# Shaping a nanobody against a dinitrogenase iron-molybdenum cofactor protein

The target is the dinitrogenase iron-molybdenum cofactor protein from Candidatus Altarchaeota.

Target sequence: MKIVVSTTNGGLEDSVCPVFGRCQRHTVIECSENEIKDTYVEDNPGFAAGGGAGIRAAQFIIDKQVDAVISGNFGPNAAAVLTQAGVKMILYQGLVKDAVEKYLDGKLNSVDAPTVDDHFGRGRHGFGGRRGQTSWR

Starting nanobody: EVQLQASGGGLVQAGGSLRLSCAASRSIPGVLIGGWYRQAPGKQRELVASILSRGKTNYPDSVKGRFAISRDNAENTVYLQMNSLKPEDTAVYYCNTINRDLEVFWGQGTQVTVSS

A model of the two together, with the target as the first chain:
Amino acid sequence: MKIVVSTTNGGLEDSVCPVFGRCQRHTVIECSENEIKDTYVEDNPGFAAGGGAGIRAAQFIIDKQVDAVISGNFGPNAAAVLTQAGVKMILYQGLVKDAVEKYLDGKLNSVDAPTVDDHFGRGRHGFGGRRGQTSWR
Amino acid sequence: EVQLQASGGGLVQAGGSLRLSCAASRSIPGVLIGGWYRQAPGKQRELVASILSRGKTNYPDSVKGRFAISRDNAENTVYLQMNSLKPEDTAVYYCNTINRDLEVFWGQGTQVTVSS
Repeated sequence: MKIVVSTTNGGLEDSVCPVFGRCQRHTVIECSENEIKDTYVEDNPGFAAGGGAGIRAAQFIIDKQVDAVISGNFGPNAAAVLTQAGVKMILYQGLVKDAVEKYLDGKLNSVDAPTVDDHFGRGRHGFGGRRGQTSWR
Repeated sequence: EVQLQASGGGLVQAGGSLRLSCAASRSIPGVLIGGWYRQAPGKQRELVASILSRGKTNYPDSVKGRFAISRDNAENTVYLQMNSLKPEDTAVYYCNTINRDLEVFWGQGTQVTVSS
């Protein structure tokens, strides 16, 4: 099982980032049998983005085939993409280590989010990018 | 430019099967996620299947074990196999594709009607 936590500096002793996509780094945690087996830190590709930071961070999550993401909050466009990808979204405030331990113990639940709908577009909605799907705007 | 065409809907008896197809008019570079959604009258559109670029599939509990999404890259087509259909599966079904440029392509809907 692979879990990603939004973080500034990264690591188990860091705090969970308040908004997904808005902090510098992701802490990647690989678990088996309710135990942490490996922890590493990667840059968040959405951090320097002017717009769409949450969407770009979600793309990273999807490419890593992550099972769950922990953050203080999720923007609606990122949440919609992560929902289509089947990624669990966990709200938490506090230390990374505490969040992960509680999640592995079954003490944290994933949140529900609206799916991609007619108002989802290139994250700026709802008119999306390329032509061809006018009614979705 | 790229257009998605959803097809394969129709009328079927409860317990029956249908296979939906979502064909792209040309190859979409950098596909990240493919998906199937459905919308019944007066209800919100809901996700029923997704397939990630690396092949991982996801389903809500309401259809898990009955629906299967797959992809044929040579045909630029994503399929939804629907088995053990129930009247509550009646809806317009829509496919979409999200690419790495964060563009979202939607197909037109195809009606699935499951009679009791």

All structures and binding effects here are model predictions, and experiments might show something different.

## 1. Leu52→Asp and Arg100→Ala

With each chain numbered sequentially, binder Leu52 lies in CDR2 against target Ile62 and Ala85. Binder Arg100, in CDR3, forms a salt bridge with target Asp63. The prediction flags these swaps for a large possible loss of affinity, and the starting design remains the reference.

No reliable pose emerges. Placing a carboxylate on a nonpolar patch and removing a charge pair could each be costly.

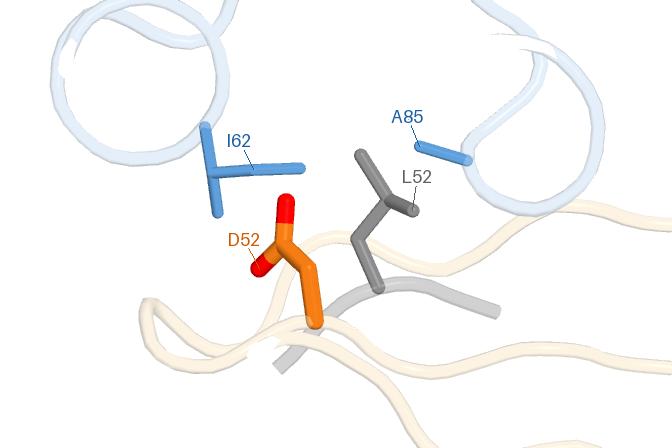
Leu52→Asp, with the old side chain in gray, the new one in orange, and target Ile62 and Ala85 in blue. Only one of the repeated predictions is pictured each time, with dashes for its possible hydrogen bonds; a bond that most other predictions lack is treated as absent in the text.

## 2. Asn96→Tyr and Val104→Leu

In the binder's CDR3, Asn96 hydrogen-bonds to target Gln84, and Val104 touches target Phe120. If both swaps are applied, binding is expected to go down, so neither is kept.

The pose shifts: Tyr96 bonds to the backbone of target Gln84, and Leu104 meets target Trp136. Binder Ser50 and Lys56 also gain contacts. The larger ring may disturb the fit around Gln84, but the contacts do not clearly explain the loss.

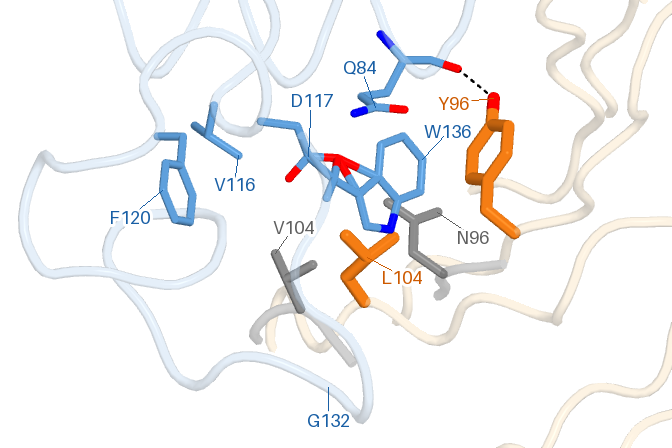
Asn96→Tyr and Val104→Leu, with target Gln84, Phe120 and Trp136.

## 3. Ile33→His and Ser50→Tyr

Binder Ile33, in CDR1, contacts target Ile62, Gln84 and Ala85. Binder Ser50, in CDR2, rests against that same glutamine and bonds to its backbone. Computed scoring places the variant far below the reference.

The model cannot place this binder with confidence. Histidine may be too polar for its site, or tyrosine too large for the space serine occupies.

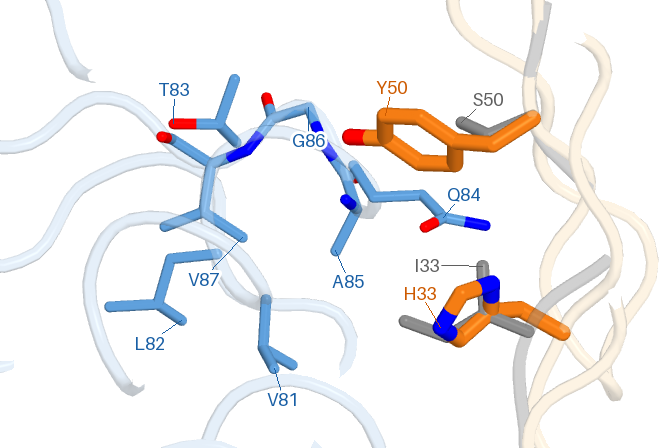
Ile33→His and Ser50→Tyr laid onto the reference pose, with target Val81, Gln84 and Ala85.

## 4. Leu32→Ile and Arg100→Val

Binder Leu32, in CDR1, leans on target Gln59 and Ile62, while binder Arg100 pairs with target Asp63. Following these swaps, the modelled complex is much less stable, and the reference stands.

The binding geometry is uncertain. Valine cannot make the salt bridge, and isoleucine branches closer to the backbone than leucine, so either charge or shape could be responsible.

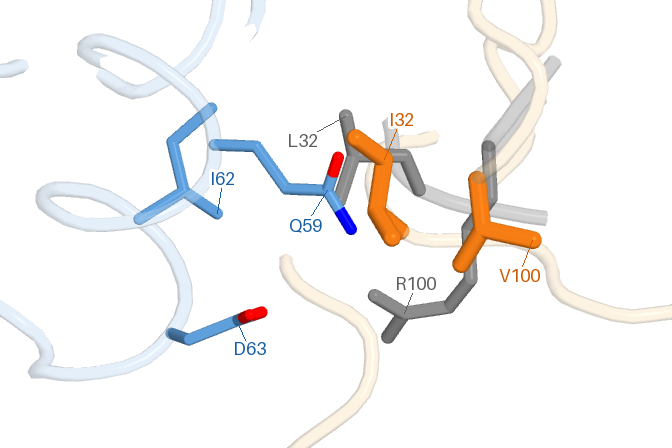
Leu32→Ile and Arg100→Val, with target Gln59, Ile62 and Asp63.

## 5. Leu32→His and Leu102→Tyr

Both binder leucines meet helical residues: Leu32 touches target Gln59 and Ile62, and Leu102, in CDR3, touches target Ile55. The prediction signals a large possible drop in affinity, and the pair is discarded.

There is no dependable pose to inspect. A polar histidine may sit poorly against target Ile62, although this variant cannot separate the two swaps.

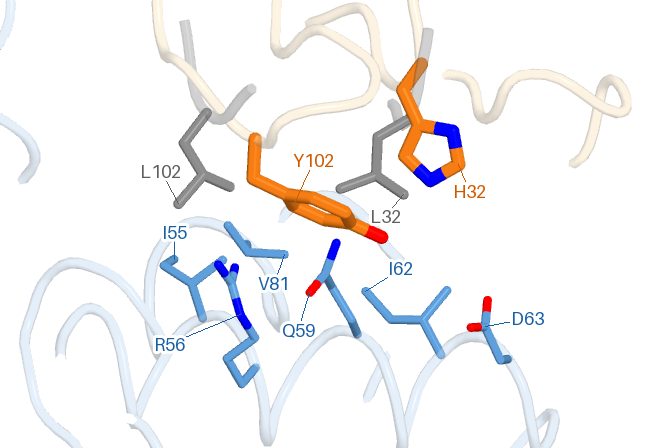
Leu32→His and Leu102→Tyr, with target Ile55, Gln59, Ile62 and Val81.

## 6. Ile33→Leu and Arg54→Gly

Binder Ile33 touches target Ile62, Gln84 and Ala85. Binder Arg54, in CDR2, bonds to the backbone of target Asp63 and lies along target Gln65. With these swaps applied, predicted binding stays about flat, and the reference is retained.

In a shifted pose, Leu33 keeps target Gln84 and Ala85 but leaves Ile62, while Gly54 only grazes target Gln65. The arginine's contacts seem dispensable here, unless the two swaps offset each other.

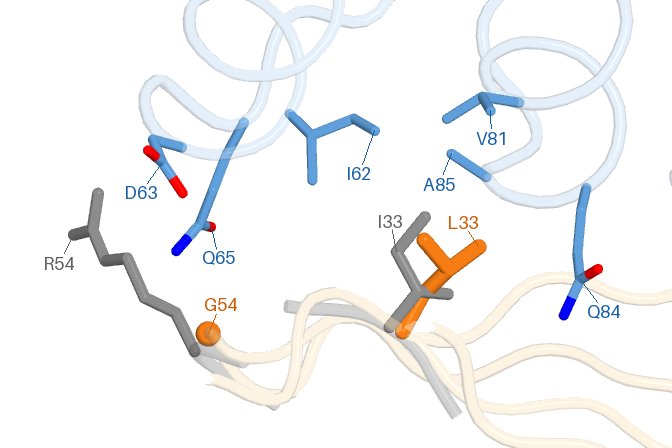
Ile33→Leu and Arg54→Gly, with target Ile62, Asp63, Gln65, Gln84 and Ala85.

## 7. Ile98→Gln and Phe105→Arg

In the binder's CDR3, Ile98 brushes target Gln84, and Phe105 rests on target Arg130. The model ranks the variant far beneath the reference.

No convincing arrangement is found. The new arginine could repel target Arg130, or replacing two hydrophobic residues could unsettle the binder's loop.

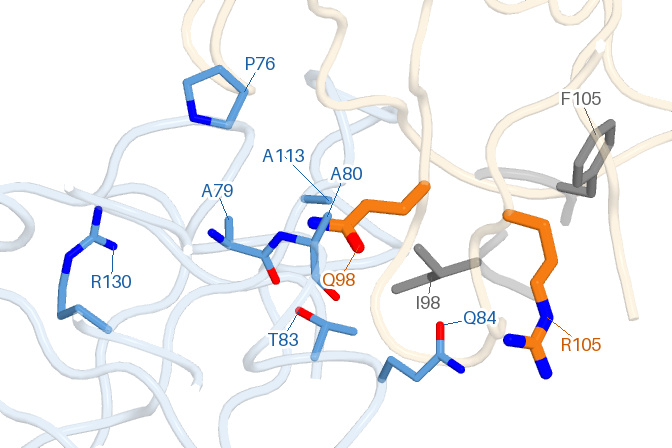
Ile98→Gln and Phe105→Arg, with target Ala80, Gln84 and Arg130.

## 8. Gly55→Tyr and Asn58→Tyr

In the binder's CDR2, Gly55 scarcely reaches target Gln65, while Asn58 bonds to the backbone of target Ala85 and touches target Gly86. After these swaps, the complex is predicted to be far less stable, and both are dropped.

The pose is unresolved. Glycine permits backbone angles that other residues resist, so its loss may distort the loop, though crowding by either ring is also possible.

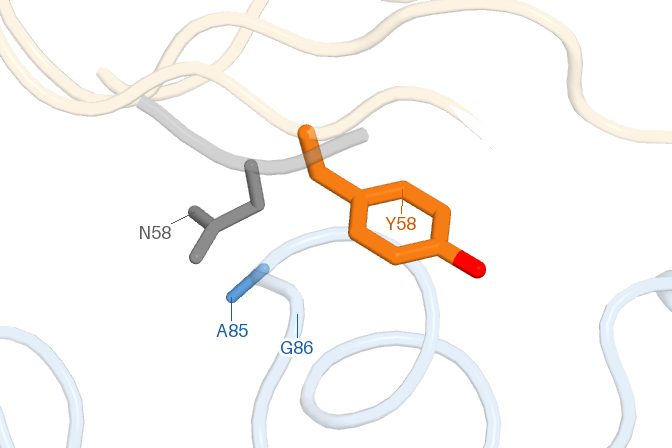
Asn58→Tyr, with target Ala85 and Gly86.

## 9. Leu52→His and Arg54→Tyr

Binder Leu52 covers target Ile62 and Ala85, and binder Arg54 engages target Asp63 and Gln65. The model flags a possible steep loss of affinity, leaving the reference unchanged.

No trustworthy pose results. Since variant 6 tolerates losing Arg54, the likelier causes are a polar residue at binder position 52 or a rigid ring at position 54.

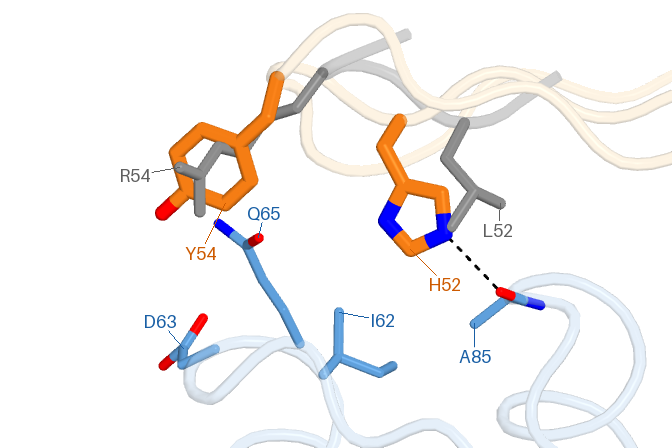
Leu52→His and Arg54→Tyr, with target Ile62, Asp63, Gln65 and Ala85.

## 10. Arg54→Asn and Thr57→Lys

Binder Arg54 reaches the backbone of target Asp63 and touches target Gln65, whereas its CDR2 neighbor Thr57 has no consistent partner. If these swaps are made, binding is predicted to weaken, so they are set aside.

Asn54 keeps only the contact with target Gln65. The pose moves, separating binder Ile33 from target Ile62 and breaking the salt bridge between binder Lys56 and target Asp67. That bridge is a plausible cause, because variant 6 loses the other interactions without an evident penalty.

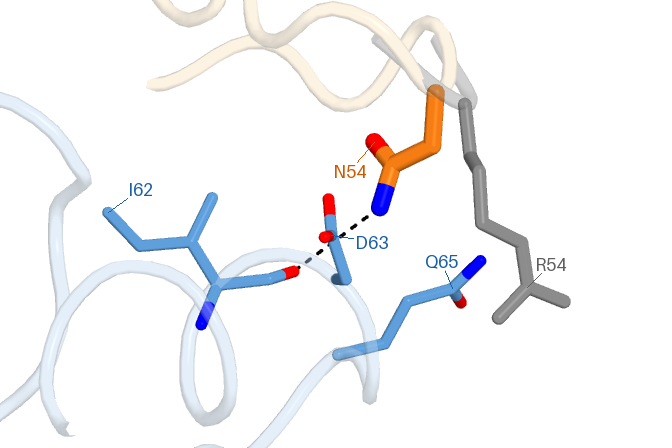
Arg54→Asn, with target Ile62, Asp63 and Gln65.

## 11. Leu32→Tyr and Ser50→Tyr

Binder Leu32 sits against target Gln59 and Ile62, and binder Ser50 bonds to the backbone of target Gln84. Scoring of the modelled variant puts it far below the reference.

The binder's placement is unreliable. Both variants containing Tyr50 fare badly, suggesting limited room there, but each includes another swap that could be responsible.

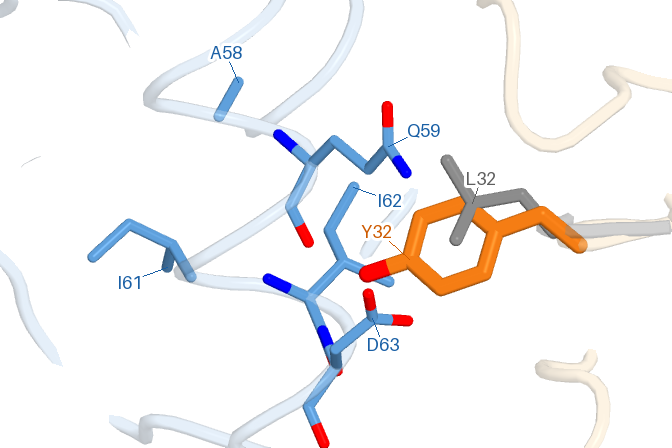
Leu32→Tyr laid onto the reference pose, with target Gln59, Ile62 and Asp63.

## 12. Ile33→Leu and Leu102→Tyr

Binder Ile33 contacts target Ile62, Gln84 and Ala85, while binder Leu102 contacts target Ile55. Following these swaps, the predicted complex is more stable, and this variant becomes the reference.

The pose adjusts, and Tyr102 spans target Ile55, Asn77 and Val81. Leu33 gives up target Ile62, while binder Arg100 gains contact with target Gln59. The broad ring plausibly covers more helical surface, though neither swap is tested alone. Tyrosine's acceptance here also points toward His32 as the problem in variant 5.

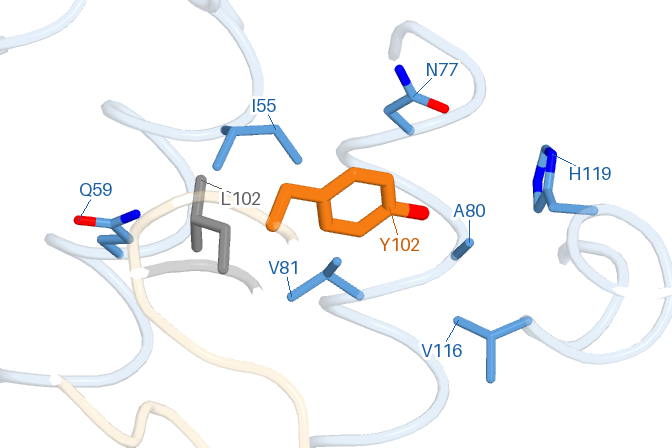
Leu102→Tyr, with target Ile55, Asn77 and Val81.

## 13. Lys56→Glu and Tyr102→Leu

Binder Lys56, in CDR2, touches target Gln65, bonds to it through its own backbone, and pairs with target Asp67. Binder Tyr102 covers target Ile55, Asn77 and Val81. The prediction flags a possible affinity loss, and the reference holds.

In the altered pose, Glu56 has no lasting contact, and Leu102 reaches only target Ile55. Binder Arg54 moves its hydrogen bond from the backbone of target Asp63 to that of Ile62, and binder Arg45 meets target Thr115. Repulsion from target Asp67 and reduced coverage at binder position 102 may both contribute.

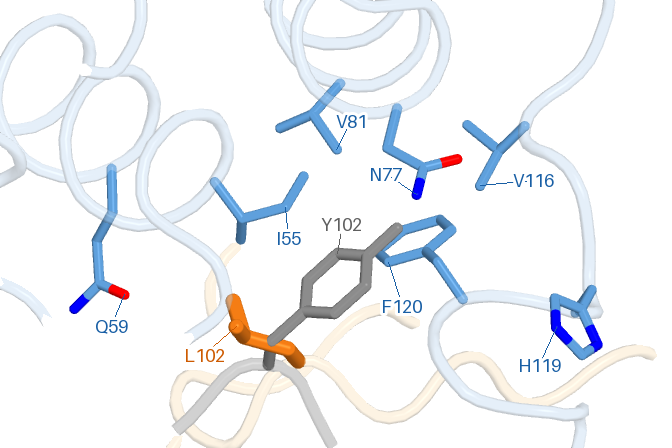
Tyr102→Leu, with target Ile55, Asn77 and Val81.

## 14. Lys56→Tyr and Val104→Arg

Binder Lys56 engages target Gln65 and Asp67, while binder Val104 has no steady partner in the current reference. If both are swapped, binding is expected to fall sharply, so neither change carries forward.

The model settles on no clear pose. Tyrosine cannot supply the positive charge that suits target Asp67, and the long, charged Arg104 may add a cost of its own.

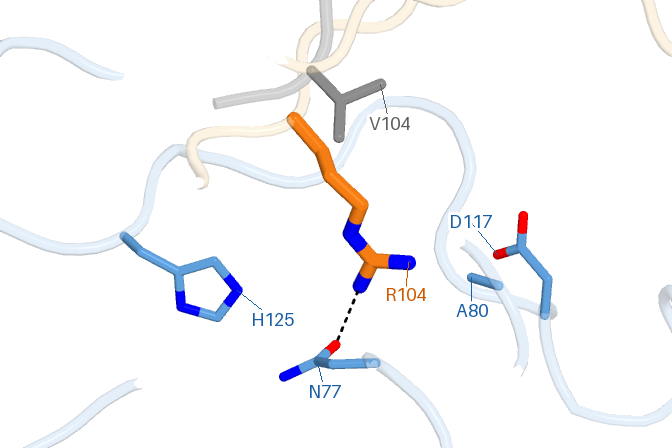
Val104→Arg, with target Asn77, Ala80, Asp117 and His125.

## 15. Lys56→Arg and Asn58→Phe

Binder Lys56 contacts target Gln65 and Asp67. Binder Asn58 bonds to the backbone of target Ala85 and touches target Gly86. Computed scoring places this variant above the reference, which it replaces.

As the pose shifts, Arg56 keeps the salt bridge and bonds to the backbones of target Gln65 and Val66. Phe58 forfeits asparagine's hydrogen bond but stays against target Gly86. Arginine's branched, hydrogen-donating tip probably suits the target loop, and glycine leaves room for a ring, so either swap may help. This also makes bulk at binder position 58 a less likely explanation for variant 8.

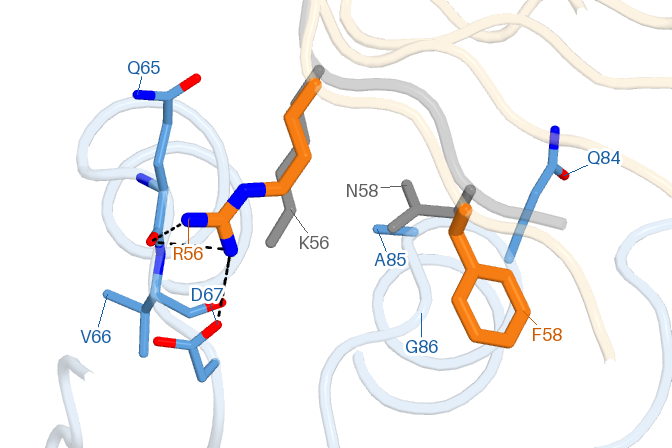
Lys56→Arg and Asn58→Phe, with target Gln65, Val66, Asp67, Ala85 and Gly86.

## 16. Asp101→Thr and Phe105→Thr

In the binder's CDR3, Asp101 lightly touches target Gln59, and Phe105 now makes no persistent contact. Following these swaps, the computed complex is less stable, and the reference is kept.

Neither threonine holds on to the target. Binder Leu33 gains target Ile62, but Trp106 in the binder's framework loses target Val116. The replaced residues may therefore act indirectly, by supporting the loop's shape.

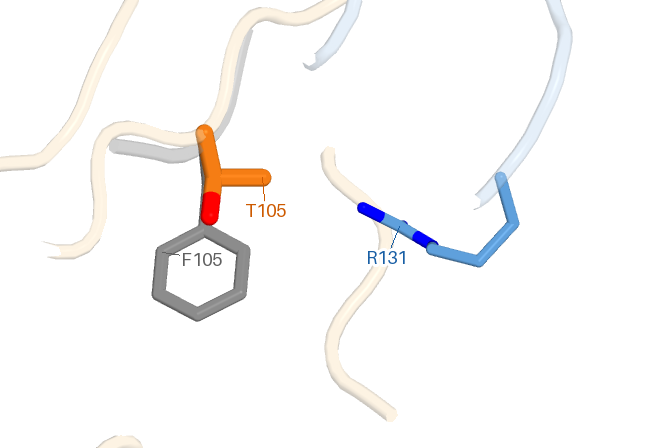
Phe105→Thr, with the reference binder laid onto the new pose and target Arg131 shown.

## 17. Gly34→His and Leu52→Ile

Binder Gly34, in CDR1, just reaches target Gln84, and binder Leu52 lies against target Ile62 and Ala85. The prediction flags a possible affinity gain, and both swaps are kept.

His34 still only grazes target Gln84. Ile52 retains target Ile62 and trades Ala85 for Gln65. Isoleucine preserves the nonpolar character that aspartate and histidine remove at this position, which may explain its acceptance, but the contacts do not account for the gain.

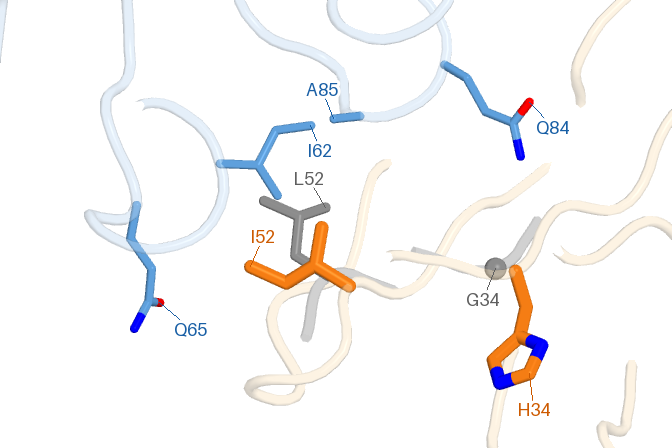
Gly34→His and Leu52→Ile, with target Ile62, Gln65, Gln84 and Ala85.

## What the target wants from a binder

Variant 17 is the best design overall, carrying Ile33→Leu, Gly34→His, Leu52→Ile, Lys56→Arg, Asn58→Phe and Leu102→Tyr. The predictions rank it far above the start, and its interface is modelled with confidence.

Final nanobody: EVQLQASGGGLVQAGGSLRLSCAASRSIPGVLLHGWYRQAPGKQRELVASIISRGRTFYPDSVKGRFAISRDNAENTVYLQMNSLKPEDTAVYYCNTINRDYEVFWGQGTQVTVSS

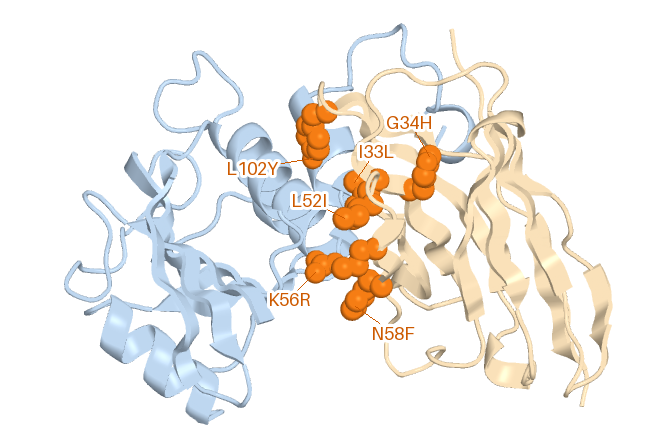
The whole final complex, with the target in pale blue, the binder in pale orange, and side chains that differ from the start as orange spheres.

The predictions favor aliphatic side chains over the target's helical surface around Ile62 and Ala85, supplied by binder Leu32, Leu33 and Ile52. Target Gln84 is held by hydrogen bonds from binder Tyr37, Ser50 and Asn96, with binder Leu47 alongside. Small polar residues appear to suit binder positions 50 and 96.

They also favor positive charge opposite the target's aspartates: binder Arg56 for target Asp67, and binder Arg100 for target Asp63. Binder Arg54 contacts that same Asp63 but seems less essential. Aromatic rings are accommodated at binder position 102, across target Ile55, Asn77 and Val81, and at binder position 58, over target Gly86. Binder Ile98 and Trp106 add nonpolar contact with target Val116.

On the binder, the predictions argue against polar replacements at positions 32 and 52, histidine at 33, tyrosine at 50, 55 or 96, and loss of positive charge at 56 or 100. They also suggest caution with CDR3 residues that hardly touch the target. Because every variant combines two swaps, these preferences remain inferences about the individual positions.